The binder covers a largely hydrophobic face of β-strands, bordered by helices and loops, on a Chitinimonas protein containing a putative pyridoxamine 5'-phosphate oxidase domain. All structures and binding effects described here are computed, and none has been measured.

Target sequence, possibly a single domain: MFIAVSQVGRARYHRLAMPTAALLTDDLIAFLQGGRLLTVASCDAFHSPALAPAIGCEVAHDRSSLTVLLARSQAGRLLADVAANGGLTLLCSQAGQSLRLQIKGRDAREVAIGAAERALLARQREALAAELLPLGFATAYGYALCDCPVDELLGLRFTPCEVLRPLAGMPNSHGYRS

Starting 70-residue minibinder: EKTHRFKLPEEFGNDDPNRFYVFLHAPVKATVEVKDGVVTVRVAKKDADKPFFVVVYDTRDGLIAPFLAK

Predicted starting complex, target first:
Amino acid sequence: MFIAVSQVGRARYHRLAMPTAALLTDDLIAFLQGGRLLTVASCDAFHSPALAPAIGCEVAHDRSSLTVLLARSQAGRLLADVAANGGLTLLCSQAGQSLRLQIKGRDAREVAIGAAERALLARQREALAAELLPLGFATAYGYALCDCPVDELLGLRFTPCEVLRPLAGMPNSHGYRS
Amino acid sequence: EKTHRFKLPEEFGNDDPNRFYVFLHAPVKATVEVKDGVVTVRVAKKDADKPFFVVVYDTRDGLIAPFLAK
């Protein structure tokens, strides 16, 4: 396993540069499979970003790829960016906590969604609603974050090429007192 | 109107106010500003009691961070 520590801004991150299967460790998969807030980002040829909410994340059995689930109506320009350049960043975070991961791919593509992906989405929606409840969000709010008509559901699949994980002990506060 | 303020994590740069993109993960209307390493989000009175998430993307370093507004 090859591990490199690098600085980004004023802080250090663990950047993992190794074969795709080794990037998705057991602890990362457990984190991804929880009730997590998911956001995807793309860039166009002019380096202008597009962001969209995601509602599920599937890890391939052999750990070779991730498939992120989202509503087509929520994707905006992101689908066109991905079609043009394959670039995608997934932010996966535990709501209200400092724990987060960024996972990057360069080969993202739209894929078909079937019954297995819909079942996964249902499980992850329940997990997210449960995670949000102690933070003061009603269960209906958590369900609404993940609500997607069947005909709008799409998947973006990519090979992880980089994982960014902040060093332990760095807070990710939800605000400063002013 | 209600105002939320979040300090960017220290790994984010703050030398160019145009480097950030702010995405709201919520059904609220709000205005946003990033200045001097602080994200300010202002929501209308009718939405002041609704919690939501804010996501800030640093386009120069490719870093993304979420915040909880309650």

Each step mutates the reference, which is the most favorable design yet and begins as this minibinder. Residues belong to the binder unless assigned to the target.

## Step 1: V55T

Computed binding goes down with V55T. In strand 5, valine lightly contacts target T39, L51 and L91, whereas threonine grazes only T39. The binder moves, and H25 gains a hydrogen bond to target T39, but E11 loses its salt bridge to target R100. A hydroxyl may be hard to accommodate in this mostly nonpolar spot.

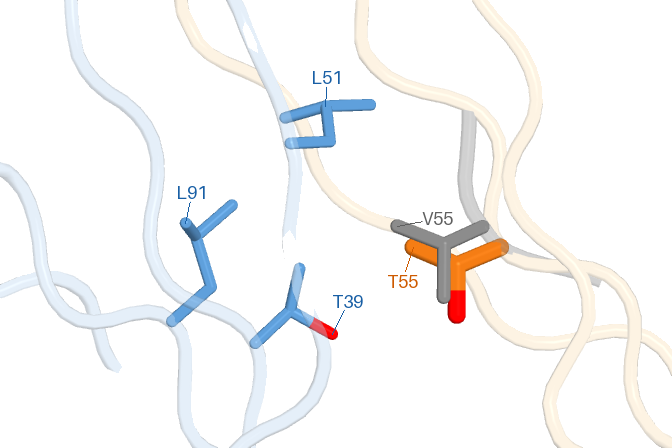
V55T near target T39, L51 and L91, with the old side chain gray, the new one orange and target residues blue. These views use one predicted model apiece and draw its polar contacts as dashes; only those that persist from model to model count as bonds in the text.

## Step 2: I64Q

The I64Q variant is predicted to bind more weakly. Isoleucine in strand 6 rests against target T89, L91 and Q102, with a backbone hydrogen bond to Q102. Glutamine loses that bond and only brushes target L91 and R100 as the binder shifts. Its polar amide is probably a poor substitute for hydrocarbon here.

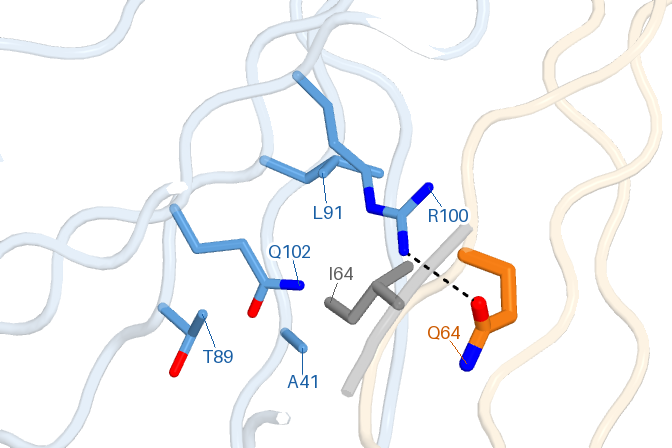
I64Q with target A41, T89, L91, R100 and Q102.

## Step 3: E11D/T59E

Predicted affinity falls for E11D/T59E. Loop residue 11 trades its salt bridge with target R100 for contact with target N172, and loop residue 59 leaves target P49. In the shifted complex, G62 also loses its backbone hydrogen bond to target Q102. Either mutation could be responsible.

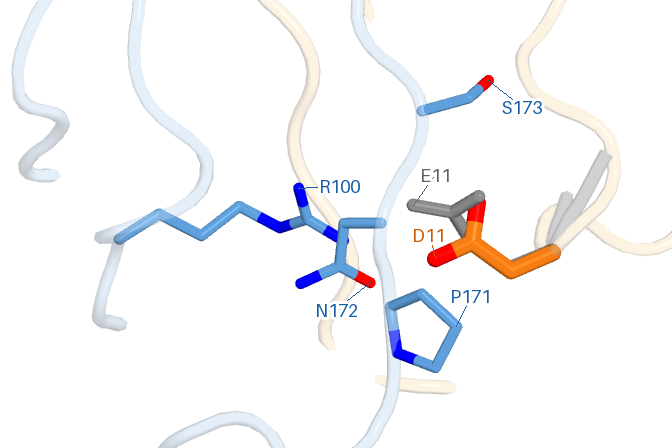
E11D near target R100 and N172, with the old binder superimposed on the new pose.

## Step 4: F53M

F53M is expected to make a stronger binder. Phenylalanine in strand 5 contacts target L37, A95, L132 and F137, while methionine keeps only L37. The flexible chain may let the binder settle better: as it moves, P9, H25 and P51 gain contacts with target R100, L145 and Y141, respectively, although some others are lost. This variant becomes the reference.

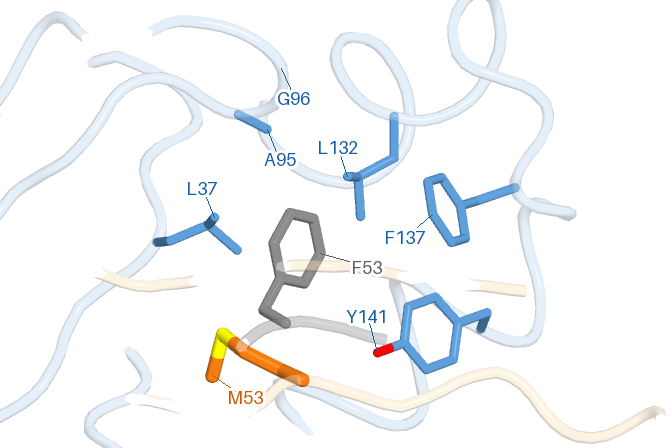
F53M with target L37, A95, L132 and F137.

## Step 5: V55T

On the new reference, V55T makes computed binding go down sharply. Valine lies against target T39 and L51, but threonine holds only L51. H25 and P51 also lose touch with target L145 and F137, respectively. As in step 1, the hydroxyl finds no target partner, which may contribute to the penalty.

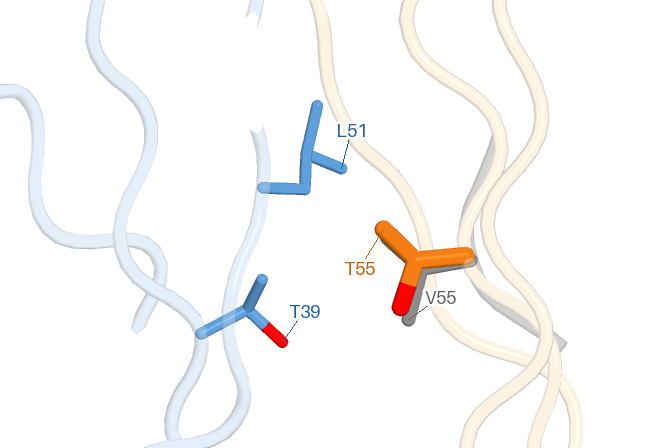
V55T beside target T39 and L51.

## Step 6: E10D/A69V

E10D/A69V is predicted to bind much more weakly. Loop residue 10 gives up a backbone hydrogen bond to target R10, while residue 69 in strand 6 skims target F137 both before and after. I64 loses its backbone bond to target Q102. The lost bonds may explain the decline, but neither mutation is tested alone.

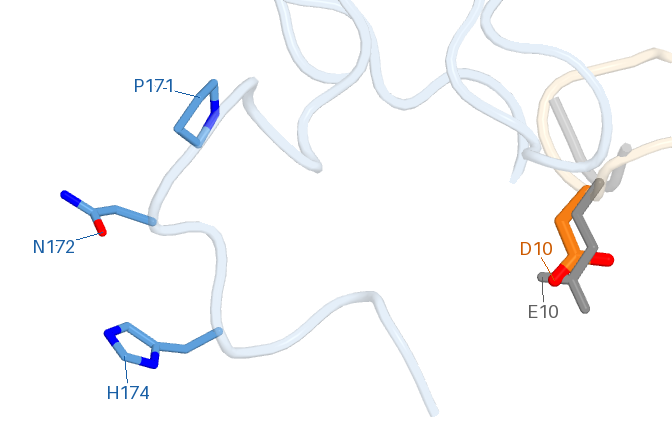
E10D near target P171, N172 and H174.

## Step 7: F12I

With F12I, predicted affinity falls steeply. The backbone of F12 hydrogen-bonds to target R10, whereas isoleucine makes no lasting contact. The binder shifts, separating P9 and E11 from target R100 and Y21 from target L51. The aromatic ring may help shape the loop that presents P9 and E11.

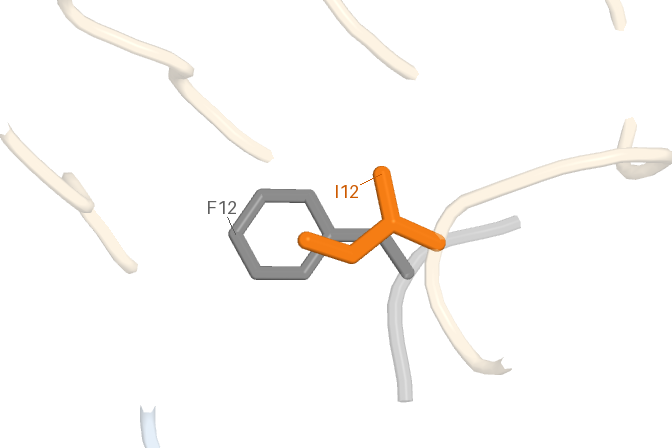
F12I, with the old binder superimposed on the new pose and no target residue close enough to show.

## Step 8: E11D

E11D alone leaves computed binding essentially unchanged. Aspartate keeps the salt bridge to target R100 and the contact with target A11, and exchanges a backbone hydrogen bond with target R10 for a hydrogen bond to target Y13. Either acid appears to serve. This casts suspicion on T59E in step 3, though the reference then was different. E11 is retained.

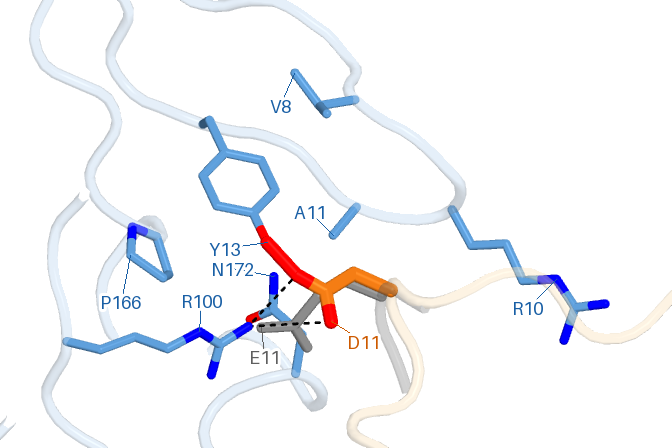
E11D with target R10, A11, Y13 and R100.

## Step 9: E11R/M53K

E11R/M53K is expected to be a far weaker binder. The variant cannot be placed reliably on the target, so its contacts are unknown. Arginine replaces an acid paired with target R100, and lysine puts a charge where methionine met target L37. Charge repulsion and charge burial are both plausible causes.

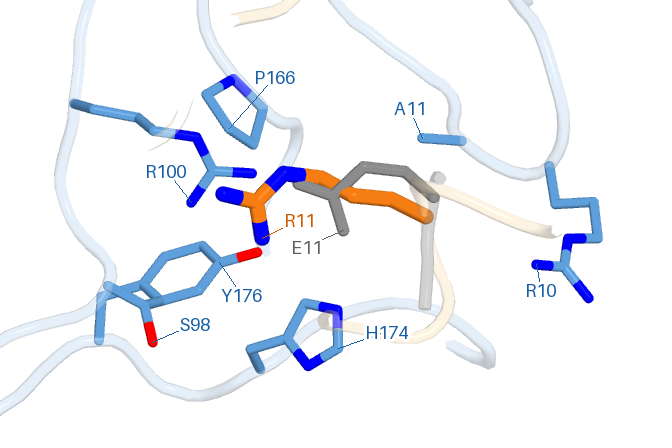
E11R near target R10, A11 and R100, with the variant superimposed on the earlier design's pose.

## Step 10: H25V/L68P

Computed binding goes down a long way with H25V/L68P, and the binder's placement becomes uncertain. In the reference, loop residue H25 touches target P53 and L145, and L68 nestles against target L37, F137 and Y141. Proline lacks a backbone NH and could disrupt strand 6, but losing the histidine may also matter.

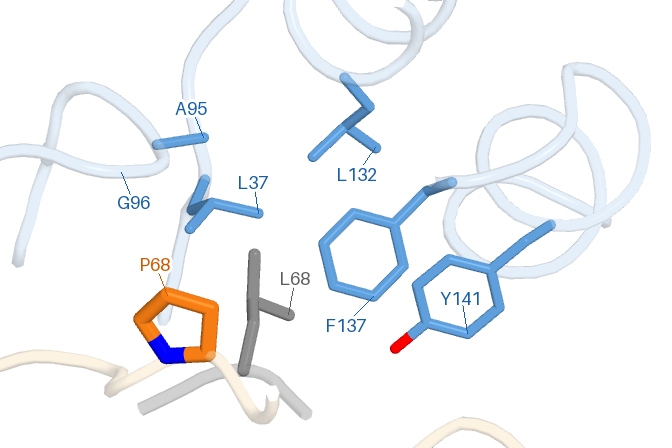
L68P near target L37, F137 and Y141, with the variant superimposed on the earlier design's pose.

## Step 11: I64M

Predicted affinity rises with I64M. Methionine preserves the contacts with target L91 and Q102 and the backbone hydrogen bonds to target R100 and Q102, while also reaching target A41, L51 and T89. Taken with step 2, this suggests that the pocket rewards a long side chain provided it is nonpolar. The reference now carries F53M/I64M.

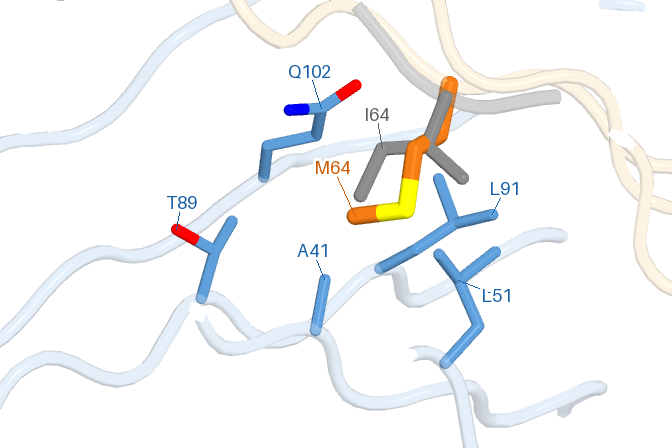
I64M among target A41, L51, T89, L91 and Q102.

## Step 12: P27G

P27G makes little difference to predicted affinity. Neither residue engages the target consistently from this loop. The binder moves and P66 leaves target L91, apparently at little cost. P27 stays.

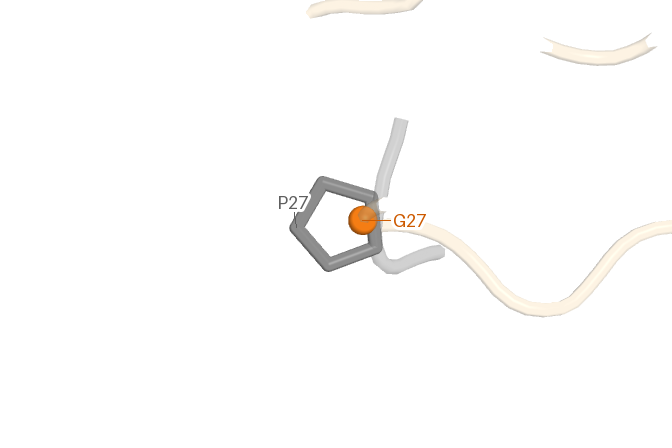
P27G, with no target residue near enough to be drawn.

## Step 13: F12H/L63M

The F12H/L63M variant is predicted to bind far more weakly. In strand 6, methionine sits against target Y13, Q102 and L164, where leucine only grazed the latter two. Histidine, however, loses phenylalanine's faint contact with target R100. The binder shifts, and P9, E11 and Y21 lose the same contacts as in step 7, which points to position 12 without proving it.

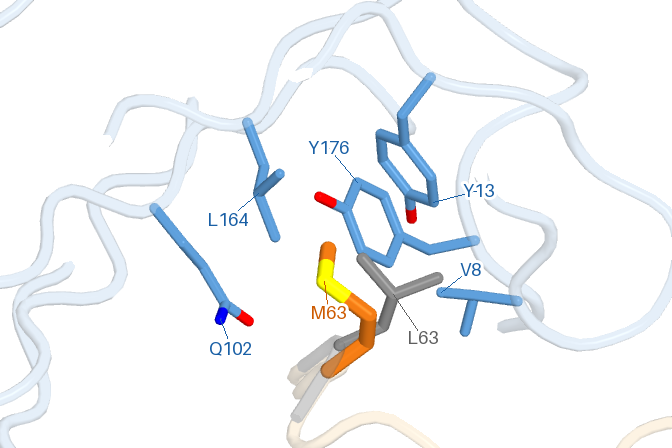
L63M with target Y13, Q102 and L164.

## Step 14: G62F

G62F is expected to give a much weaker binder. Glycine in strand 6 makes a backbone hydrogen bond to target Q102. Phenylalanine instead contacts target A41, P49, L51 and L91, with the binder docked differently. The ring probably cannot fit the original arrangement, and its new contacts do not compensate.

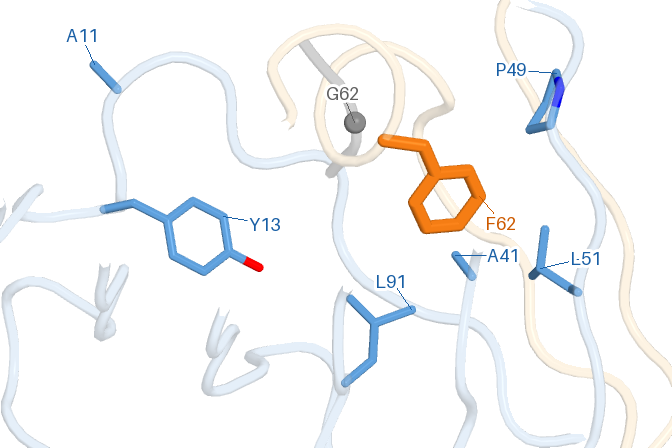
G62F with target A41, P49, L51 and L91.

## Step 15: A26Q/V55T

With A26Q/V55T, the design is predicted to bind more tightly. Loop residue 26, previously without a stable partner, hydrogen-bonds to target Y141. T55 keeps valine's contacts with target T39 and L51 and now hydrogen-bonds to T39, while Y57 leaves target A41.

A satisfied hydroxyl may distinguish this case from steps 1 and 5. Alternatively, Q26 may outweigh a continuing penalty from T55, since neither mutation is tested alone on this background. Both enter the reference.

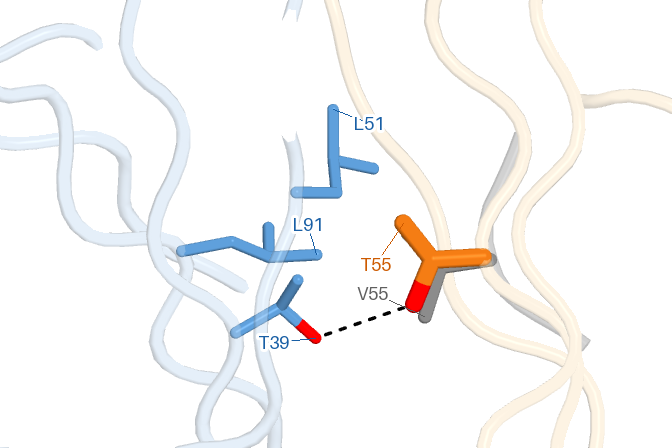
V55T with target T39, L51 and L91.

## Step 16: L63M

Computed binding holds about level with L63M. Leucine and methionine both lean on target Y13, and Y57 regains target A41. This tolerance further implicates F12H in step 13, although the backgrounds differ. L63 is retained.

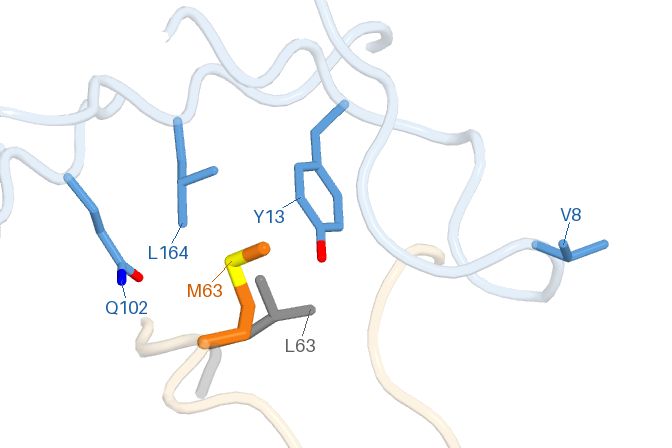
L63M near target V8, Y13, Q102 and L164.

## What the target favors

The best design is that of step 15, carrying A26Q/F53M/V55T/I64M. Its complex is modelled with confidence, and its predicted affinity is far above that of the start.

Final sequence: EKTHRFKLPEEFGNDDPNRFYVFLHQPVKATVEVKDGVVTVRVAKKDADKPFMVTVYDTRDGLMAPFLAK

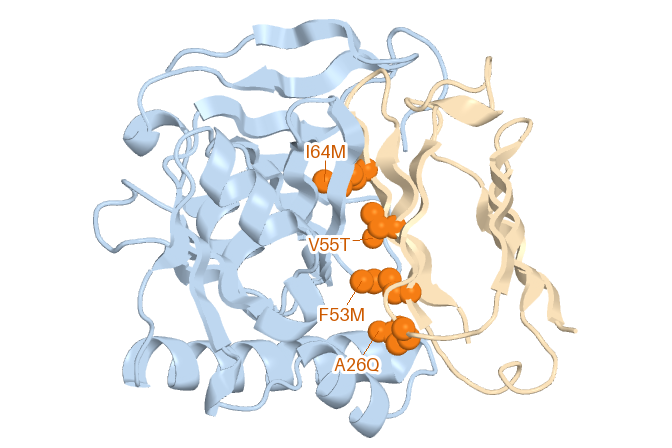
The final complex, with the target pale blue, the binder pale orange and the mutated side chains as orange spheres.

The predictions favor nonpolar cover over the target's strands. Y21, F23 and Y57 surround target L51, and methionine at 64 fills the site by target A41, T89 and L91. Methionine is preferred to phenylalanine at 53, beside target L37, while P51 and L68 meet target F137.

Polar groups appear useful where they have partners: an acid at 11 for target R100, and the backbone at 62 and 64 for target Q102. Q26 and T55, bonded to target Y141 and T39, are supported only as a pair.

The predictions argue against replacing F12, adding bulk at G62, placing glutamine at 64, or leaving a hydroxyl unpaired at 55. Positive charges at 11 and 53 and proline at 68 are also suspect, although they appear only in double mutants.